Q: The target is a tetratricopeptide repeat-containing protein from Burkholderiales.

Target sequence: MNLITGIESTDLFGGNVPAAVLQLIDTARGGDDEDVAAALWTAVLTYPRCLPPYYLLYKFHANRGELGEAQEVATKALAVAARQASIDSNWCAVQPGDADFTIPGPSRFWLFTLKALAFISVRRGNRAVALKLIAKLRKLDPTDCVGFDVVEALLTQSGSR

Starting binder: FEYIREALKNFDTEALKKALIEAAKNGIVKEVVLFIYNNTTKSQKKKLRDLLRWFFRVKDKYQ

This is the structural model for those sequences.
């Protein structure tokens, strides 16, 4: 994944990324995977309310098959986004009217991260959790703006076997 | 920061964990994490990643 391309997906985040965060990420681009990982973990610890590094970090781990780490980061990202969007910290309790999930910003990032957790759950074989997440996504995102249909297809395919 | 610099010579994980816990208690996490990041060598990046992941999991207990 291109780190700059990930950051440039700004319509999920709706805000400015601190220059220090961009500098950490840009410096790491010239290095190997361990340099990238160290920079991203540094970014989430030094700027814990900045959402883009969380996205980059959980994608980084998921792409490497490091699903435990990916889930850990995505779970925290969900909590941070929920707080910023003023929605319930328990995703099970979130209802369609609780936020406008169609506008860029913390609420849209939250919804996207919920889909990412569904994907991670499918890959980890946690079918019951994945089904619950997809059901919630269908309720909150009836037009499938975040693309959870791909995750649902993967779950249906593995369940048919 | 002299305690941390000494700990980084051989990447003394327990000393670095203590420093990070104290940083969380004293509200200076950003400063301490950046100092550690900027003073680790290329060969230490994997150990740094593991340290920061551990701190990510536990820091809320101390803040």
């Amino acid at each position: 994944m291109n780190l700059i391309t990930g950051i440039e997906s700004t319509d999920l985040f709706g805000g400015n990324v601190p220059a220090a965060v961009l500098q950490l990420i840009d410096t790491a681009r010239g290095g190997d995977d361990e340099d990238v990982a160290a920079a991203l973990w540094t970014a989430v610890l030094t700027y814990p309310r900045c959402l883009p590094p969380y996205y980059l970090l959980y994608k980084f781990h998921a792409n490497r098959g490091e699903l435990g780490e990916a889930q850990e980061v995505a779970t925290k990202a969900l909590a941070v986004a929920a707080r910023q969007a003023s929605i319930d910290s328990n995703w099970c309790a979130v209802q369609p009217g609780d936020a406008d999930f169609t506008i860029p910003g913390p609420s849209r990032f939250w919804l996207f991260t919920l889909k990412a957790l569904a994907f991670i759950s499918v890959r980890r074989g946690n079918r019951a959790v994945a089904l619950k997440l997809i059901a919630k996504l269908r309720k909150l995102d009836p037009t499938d703006c975040v693309g959870f249909d791909v995750v649902e297809a993967l779950l249906t395919q593995s369940g048919s076997r | 920061f002299e305690y941390i610099r000494e700990a980084l010579k051989n990447f003394d994980t327990e000393a670095l964990k203590k420093a990070l816990i104290e940083a969380a208690k004293n509200g200076i996490v950003k400063e301490v994490v950046l100092f550690i990041y900027n003073n680790t060598t290329k060969s230490q990046k994997k150990k740094l990643r593991d340290l920061l992941r551990w701190f990510f999991r536990v820091k809320d207990k101390y803040q």

A: All structures and binding effects here are model predictions, not experimental findings.

Q: The first candidate is p.Leu34Val + p.Lys42Tyr + p.Arg53His. What do those binder residues touch?

A: Leu34 rests on target Thr46, Lys42 forms salt bridges with Asp32 and Asp35, and Arg53 lies on Trp41 while pairing with Glu69 and Glu72. The combination is predicted to be deleterious. Val34 keeps its contact, but Tyr42 and His53 offer hydrogen bonds in place of salt bridges, probably a poorer match for these acidic patches.

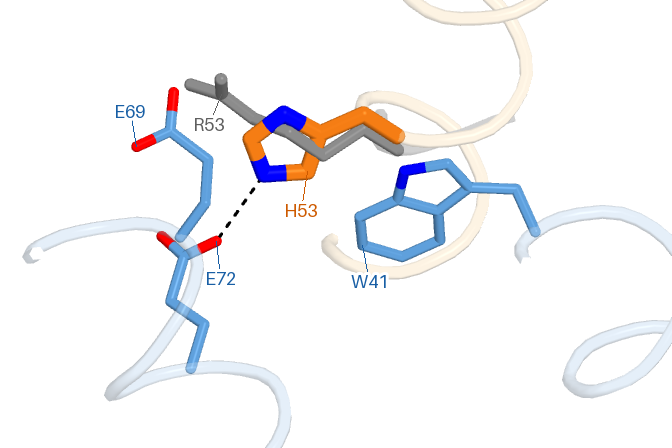
p.Arg53His beside target Trp41, Glu69 and Glu72, with the old side chain gray, the new one orange and target residues blue. Here and below, any dashes link polar atoms that lie close in one sampled model; a bond that most other predictions lack is treated as absent in the text.

Q: What about p.Ala15Glu, in the binder's second helix?

A: Ala15 has no steady target contact. Predicted affinity rises, and this becomes the running best. Glu15 makes no lasting contact either, so the interface does not explain the gain.

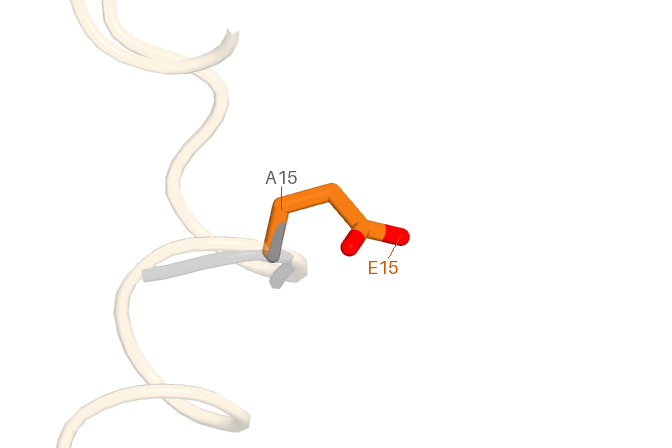
p.Ala15Glu, with no target residue near enough to draw.

Q: And p.Arg49Glu, in the fourth helix?

A: Arg49 pairs with target Glu34 and touches Ala37, close to positively charged Arg64. The swap is predicted to be neutral and is not kept. Glu49 retains only Ala37; relief from repulsion may offset the lost salt bridge.

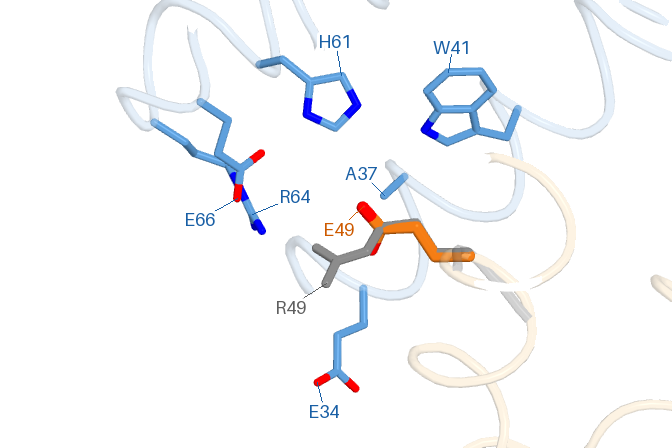
p.Arg49Glu with target Glu34, Ala37 and Arg64.

Q: How does p.Lys46Leu + p.Leu52Arg fare?

A: Lys46 touches target Glu34, while Leu52 sits against Trp41, Thr42 and Leu45. The pair is expected to reduce affinity. Leu46 still meets Glu34, but Arg52 trades Trp41 and Thr42 for Ala38. That poorer fit may be responsible, though neither swap is isolated.

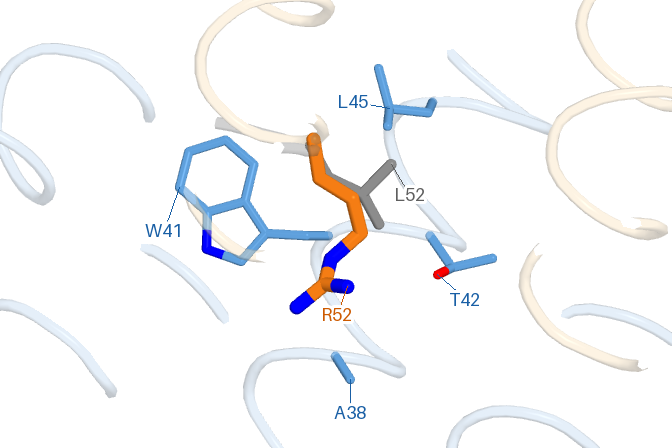
p.Leu52Arg with target Ala38, Trp41, Thr42 and Leu45.

Q: What does p.Arg53Lys do?

A: Arg53 spans target Trp41, Glu69 and Glu72. Lysine is predicted to be tolerated, but is not adopted. It loses Glu72 while keeping the Trp41 packing and Glu69 salt bridge, which apparently suffice.

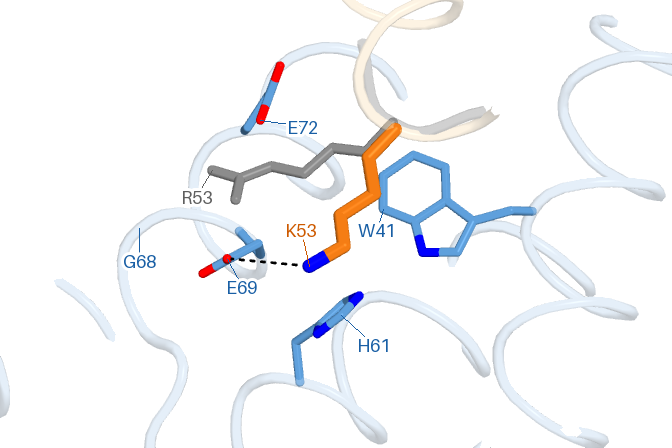
p.Arg53Lys with target Trp41, Glu69 and Glu72.

Q: And p.Leu52Thr?

A: Leu52 covers target Trp41, Thr42 and Leu45. Predicted affinity falls. Threonine touches only Leu45 and is probably too short to fill the site.

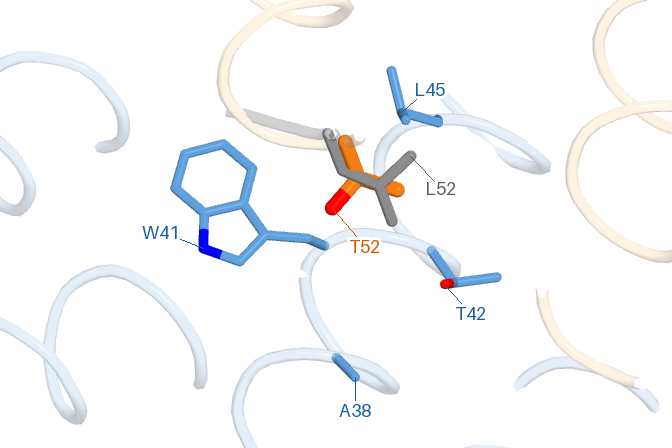
p.Leu52Thr with target Trp41, Thr42 and Leu45.

Q: What happens with p.Asp60Ile?

A: Asp60, near the binder's end, forms a salt bridge with target Lys76. The swap is predicted to be severely damaging. Ile60 finds no steady partner, and binder Lys59 leaves target Leu45, suggesting that the charge pair anchors this end of the helix.

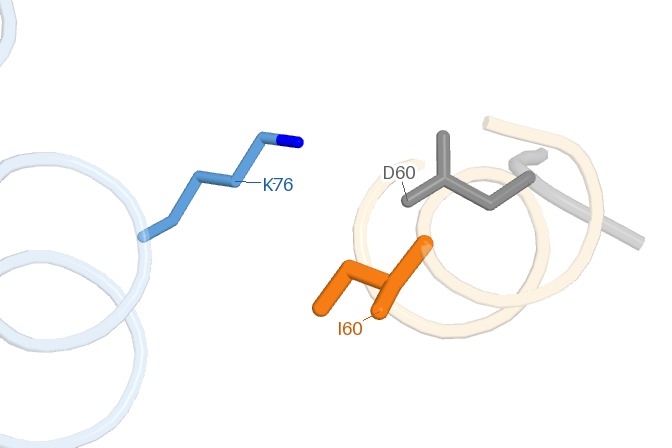
p.Asp60Ile with target Lys76.

Q: Next is p.Val33Leu + p.Tyr37Ser + p.Lys42Tyr.

A: In the third helix, Val33 touches target Thr42, Leu45 and Thr46, and Tyr37 covers Leu24, Ala38, Ala39 and Thr42. The loop residue Lys42 pairs with Asp32 and Asp35. Predicted affinity falls sharply. Leu33 loses Thr42, Ser37 merely grazes it, and Tyr42 has no stable contact. Lost aromatic packing and lost charge pairing could both contribute.

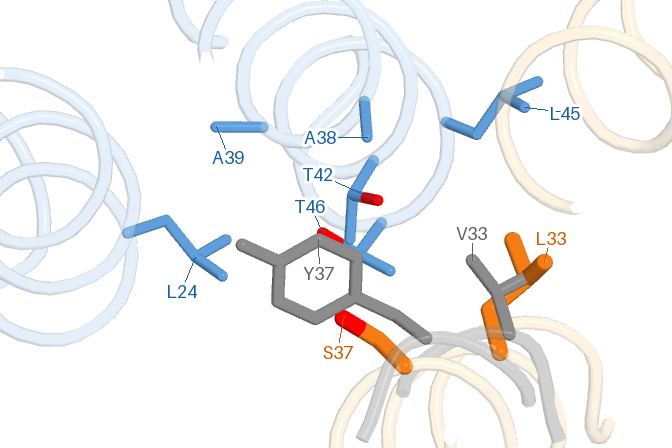
p.Val33Leu + p.Tyr37Ser with target Leu24, Ala38, Ala39, Thr42, Leu45 and Thr46.

Q: What of p.Lys42Glu + p.Arg57His?

A: Lys42 pairs with target Asp32 and Asp35, and Arg57 with Glu72. Together the swaps are predicted to be deleterious. His57 hydrogen-bonds to Glu69 and Glu72, but Glu42 puts negative charge beside Asp35, a plausible cost. Binder Arg49 and Arg53 also lose their links to Glu34 and Glu72, respectively.

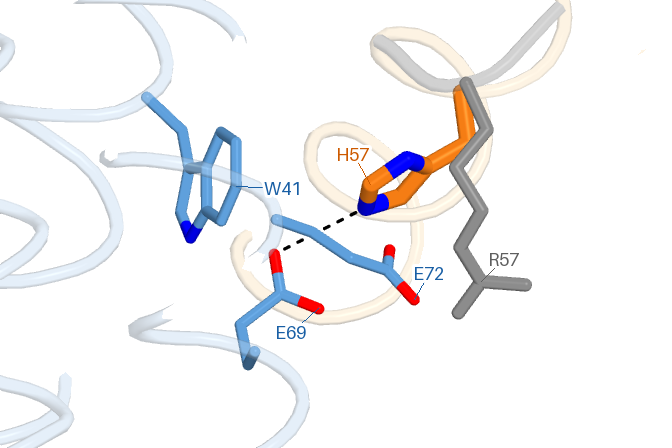
p.Arg57His with target Trp41, Glu69 and Glu72.

Q: And p.Val29Ala + p.Leu52Met + p.Phe56His?

A: Val29 brushes target Leu45, and Leu52 meets Trp41, Thr42 and Leu45. Phe56 nestles among Trp41, Val44, Leu45, Tyr54, Val73 and Lys76. This candidate is expected to reduce affinity greatly. Ala29 loses contact, Met52 loses Thr42, and His56 loses Tyr54 and Val73. A smaller, polar ring likely suits that mostly hydrophobic pocket poorly, though the blame may be shared.

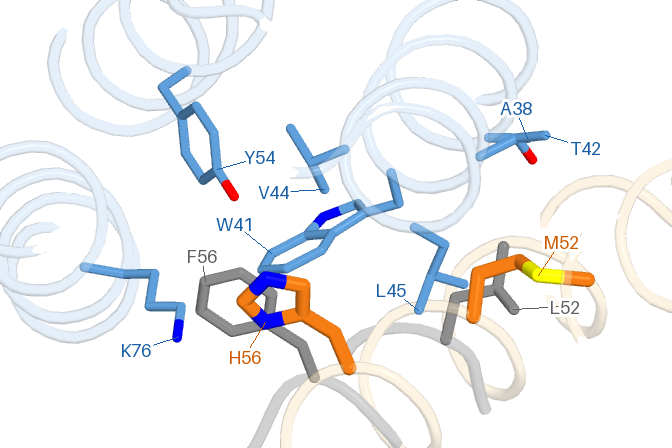
p.Leu52Met + p.Phe56His with target Trp41, Thr42, Val44, Leu45, Tyr54 and Lys76.

Q: How about p.Lys45Leu + p.Arg57Gln?

A: Lys45 lies against target Glu34, and Arg57 pairs with Glu72. The pair is predicted to be beneficial and joins Glu15 in the running best. The binder's new Leu45 packs against Glu34 and Asp35, while Gln57 holds Glu72 through a hydrogen bond. Broader packing may help, but the credit cannot be divided.

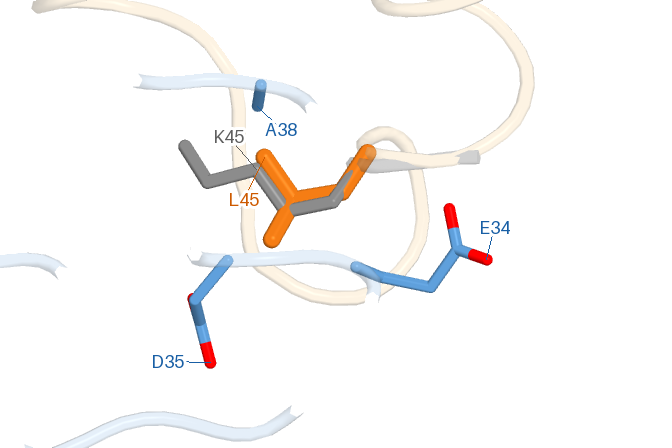
p.Lys45Leu with target Glu34, Asp35 and Ala38.

Q: What follows from p.Phe1Met + p.Gln44Asn + p.Lys46His?

A: Phe1 and Gln44 lack steady target contacts, and Lys46 now only skims Glu34. The set is expected to enhance affinity and is carried forward. The replacements are just as detached, so contacts give no explanation.

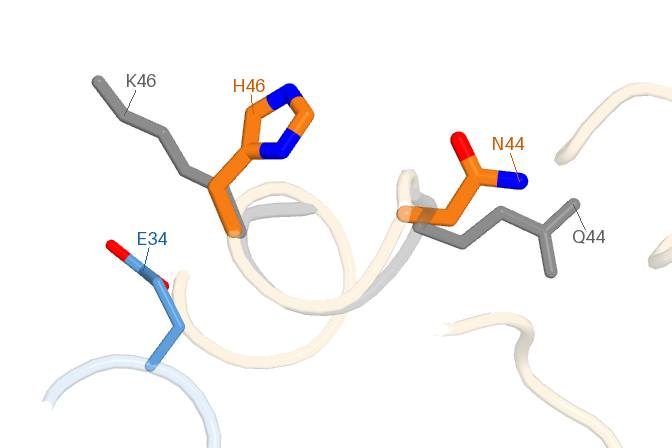
p.Gln44Asn + p.Lys46His with target Glu34.

Q: And p.Lys30Asp + p.Asn38Glu + p.Gln57Arg?

A: Lys30 touches target Thr46 and Tyr47, Asn38 has no steady partner, and Gln57 hydrogen-bonds to Glu72. Predicted affinity holds about level, so the running best stands. Asp30 loses Tyr47, Glu38 stays unengaged, and Arg57 restores the Glu72 salt bridge. Gains and losses may cancel.

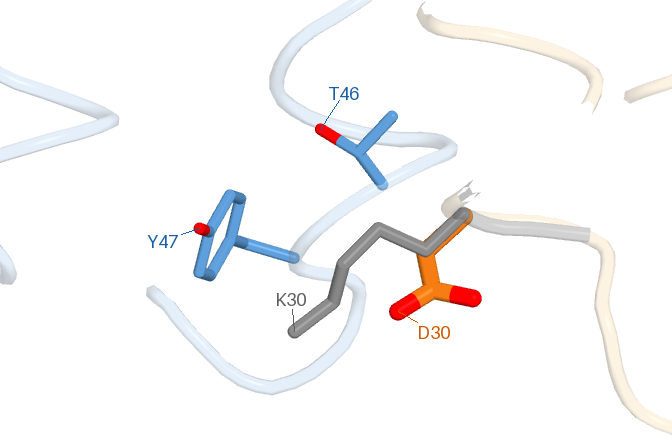
p.Lys30Asp with target Thr46 and Tyr47.

Q: What does p.Phe55Ala do?

A: Phe55 leans on target Leu45. The swap is predicted to be damaging. Alanine still touches that leucine but presumably covers less of it, and binder Lys59 loses contact with it.

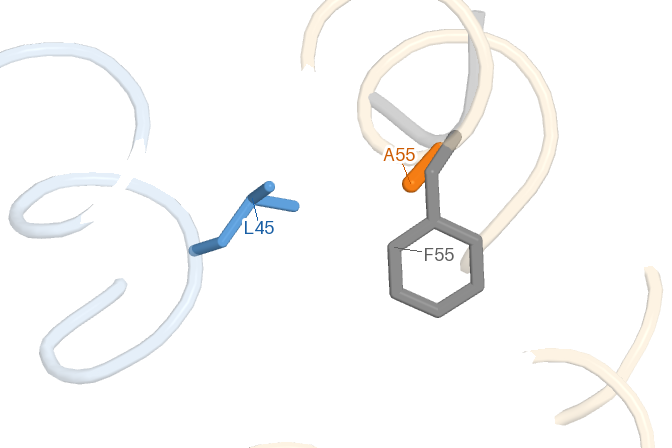
p.Phe55Ala with target Leu45.

Q: Now p.Val33Met + p.Arg53Glu + p.Phe56Tyr.

A: Val33 meets target Thr42, Leu45 and Thr46; Arg53 lies on Trp41 and pairs with Glu69 and Glu72; Phe56 fills the pocket between Trp41 and Lys76. Predicted affinity falls steeply. Met33 loses Thr42, Glu53 faces the like charge of Glu69, and Tyr56 loses Tyr54, Glu72 and Val73. Repulsion and poorer packing probably combine.

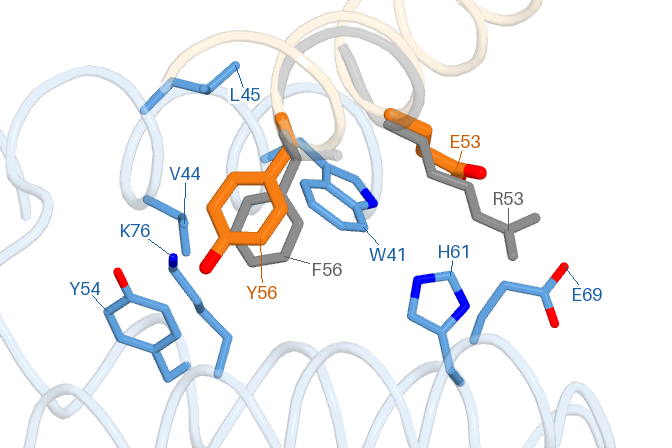
p.Arg53Glu + p.Phe56Tyr with target Trp41, Tyr54, Glu69 and Lys76.

Q: And p.Leu52Glu?

A: Leu52 packs against target Trp41, Thr42 and Leu45. Glutamate is predicted to be neutral and is not retained. It preserves those contacts and hydrogen-bonds to the side chain and backbone of Thr42, perhaps offsetting the cost of placing a charge there.

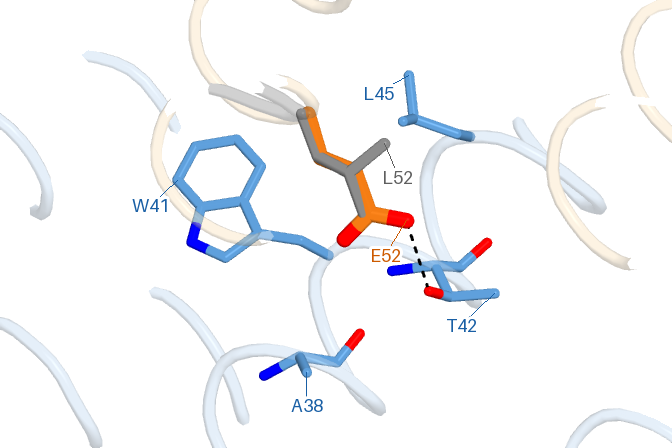
p.Leu52Glu with target Trp41, Thr42 and Leu45.

Q: Which design is best overall?

A: It carries p.Phe1Met + p.Ala15Glu + p.Gln44Asn + p.Lys45Leu + p.Lys46His + p.Arg57Gln. Its predicted affinity is far above the starting binder's, and its interface is modelled with confidence.

Final binder: MEYIREALKNFDTEELKKALIEAAKNGIVKEVVLFIYNNTTKSNLHKLRDLLRWFFQVKDKYQ

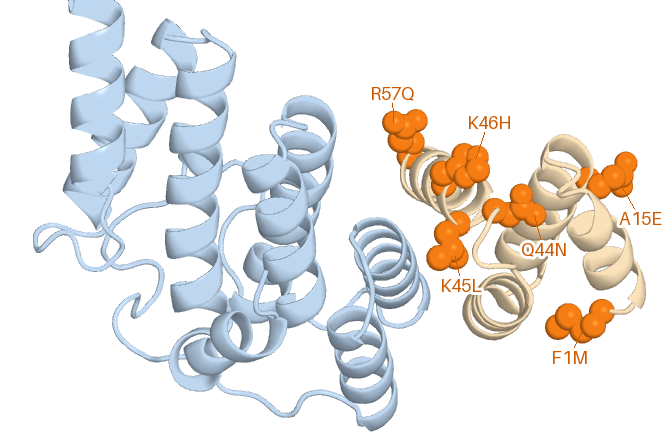
The final complex, with the target pale blue, the binder pale orange and side chains that differ from the start as orange spheres.

Q: What does this target want from a binder?

A: The predictions favor a well-packed center around target Trp41, Thr42 and Leu45, flanked by complementary charges. Single swaps support an acid at binder position 60 for target Lys76, a bulky side chain at 55, and one at 52 that reaches Trp41 and Thr42, as leucine and glutamate do. Position 53 accepts arginine or lysine, and 49 tolerates charge reversal.

Combined swaps suggest, less certainly, keeping binder Val33, Tyr37 and Phe56 for packing and Lys42 for the target's aspartates, with leucine at 45 and glutamine at 57. The predictions argue against shrinking the central side chains, putting polar rings at 56, removing the acid at 60, or placing acids at 42 and 53, where the target is already negative.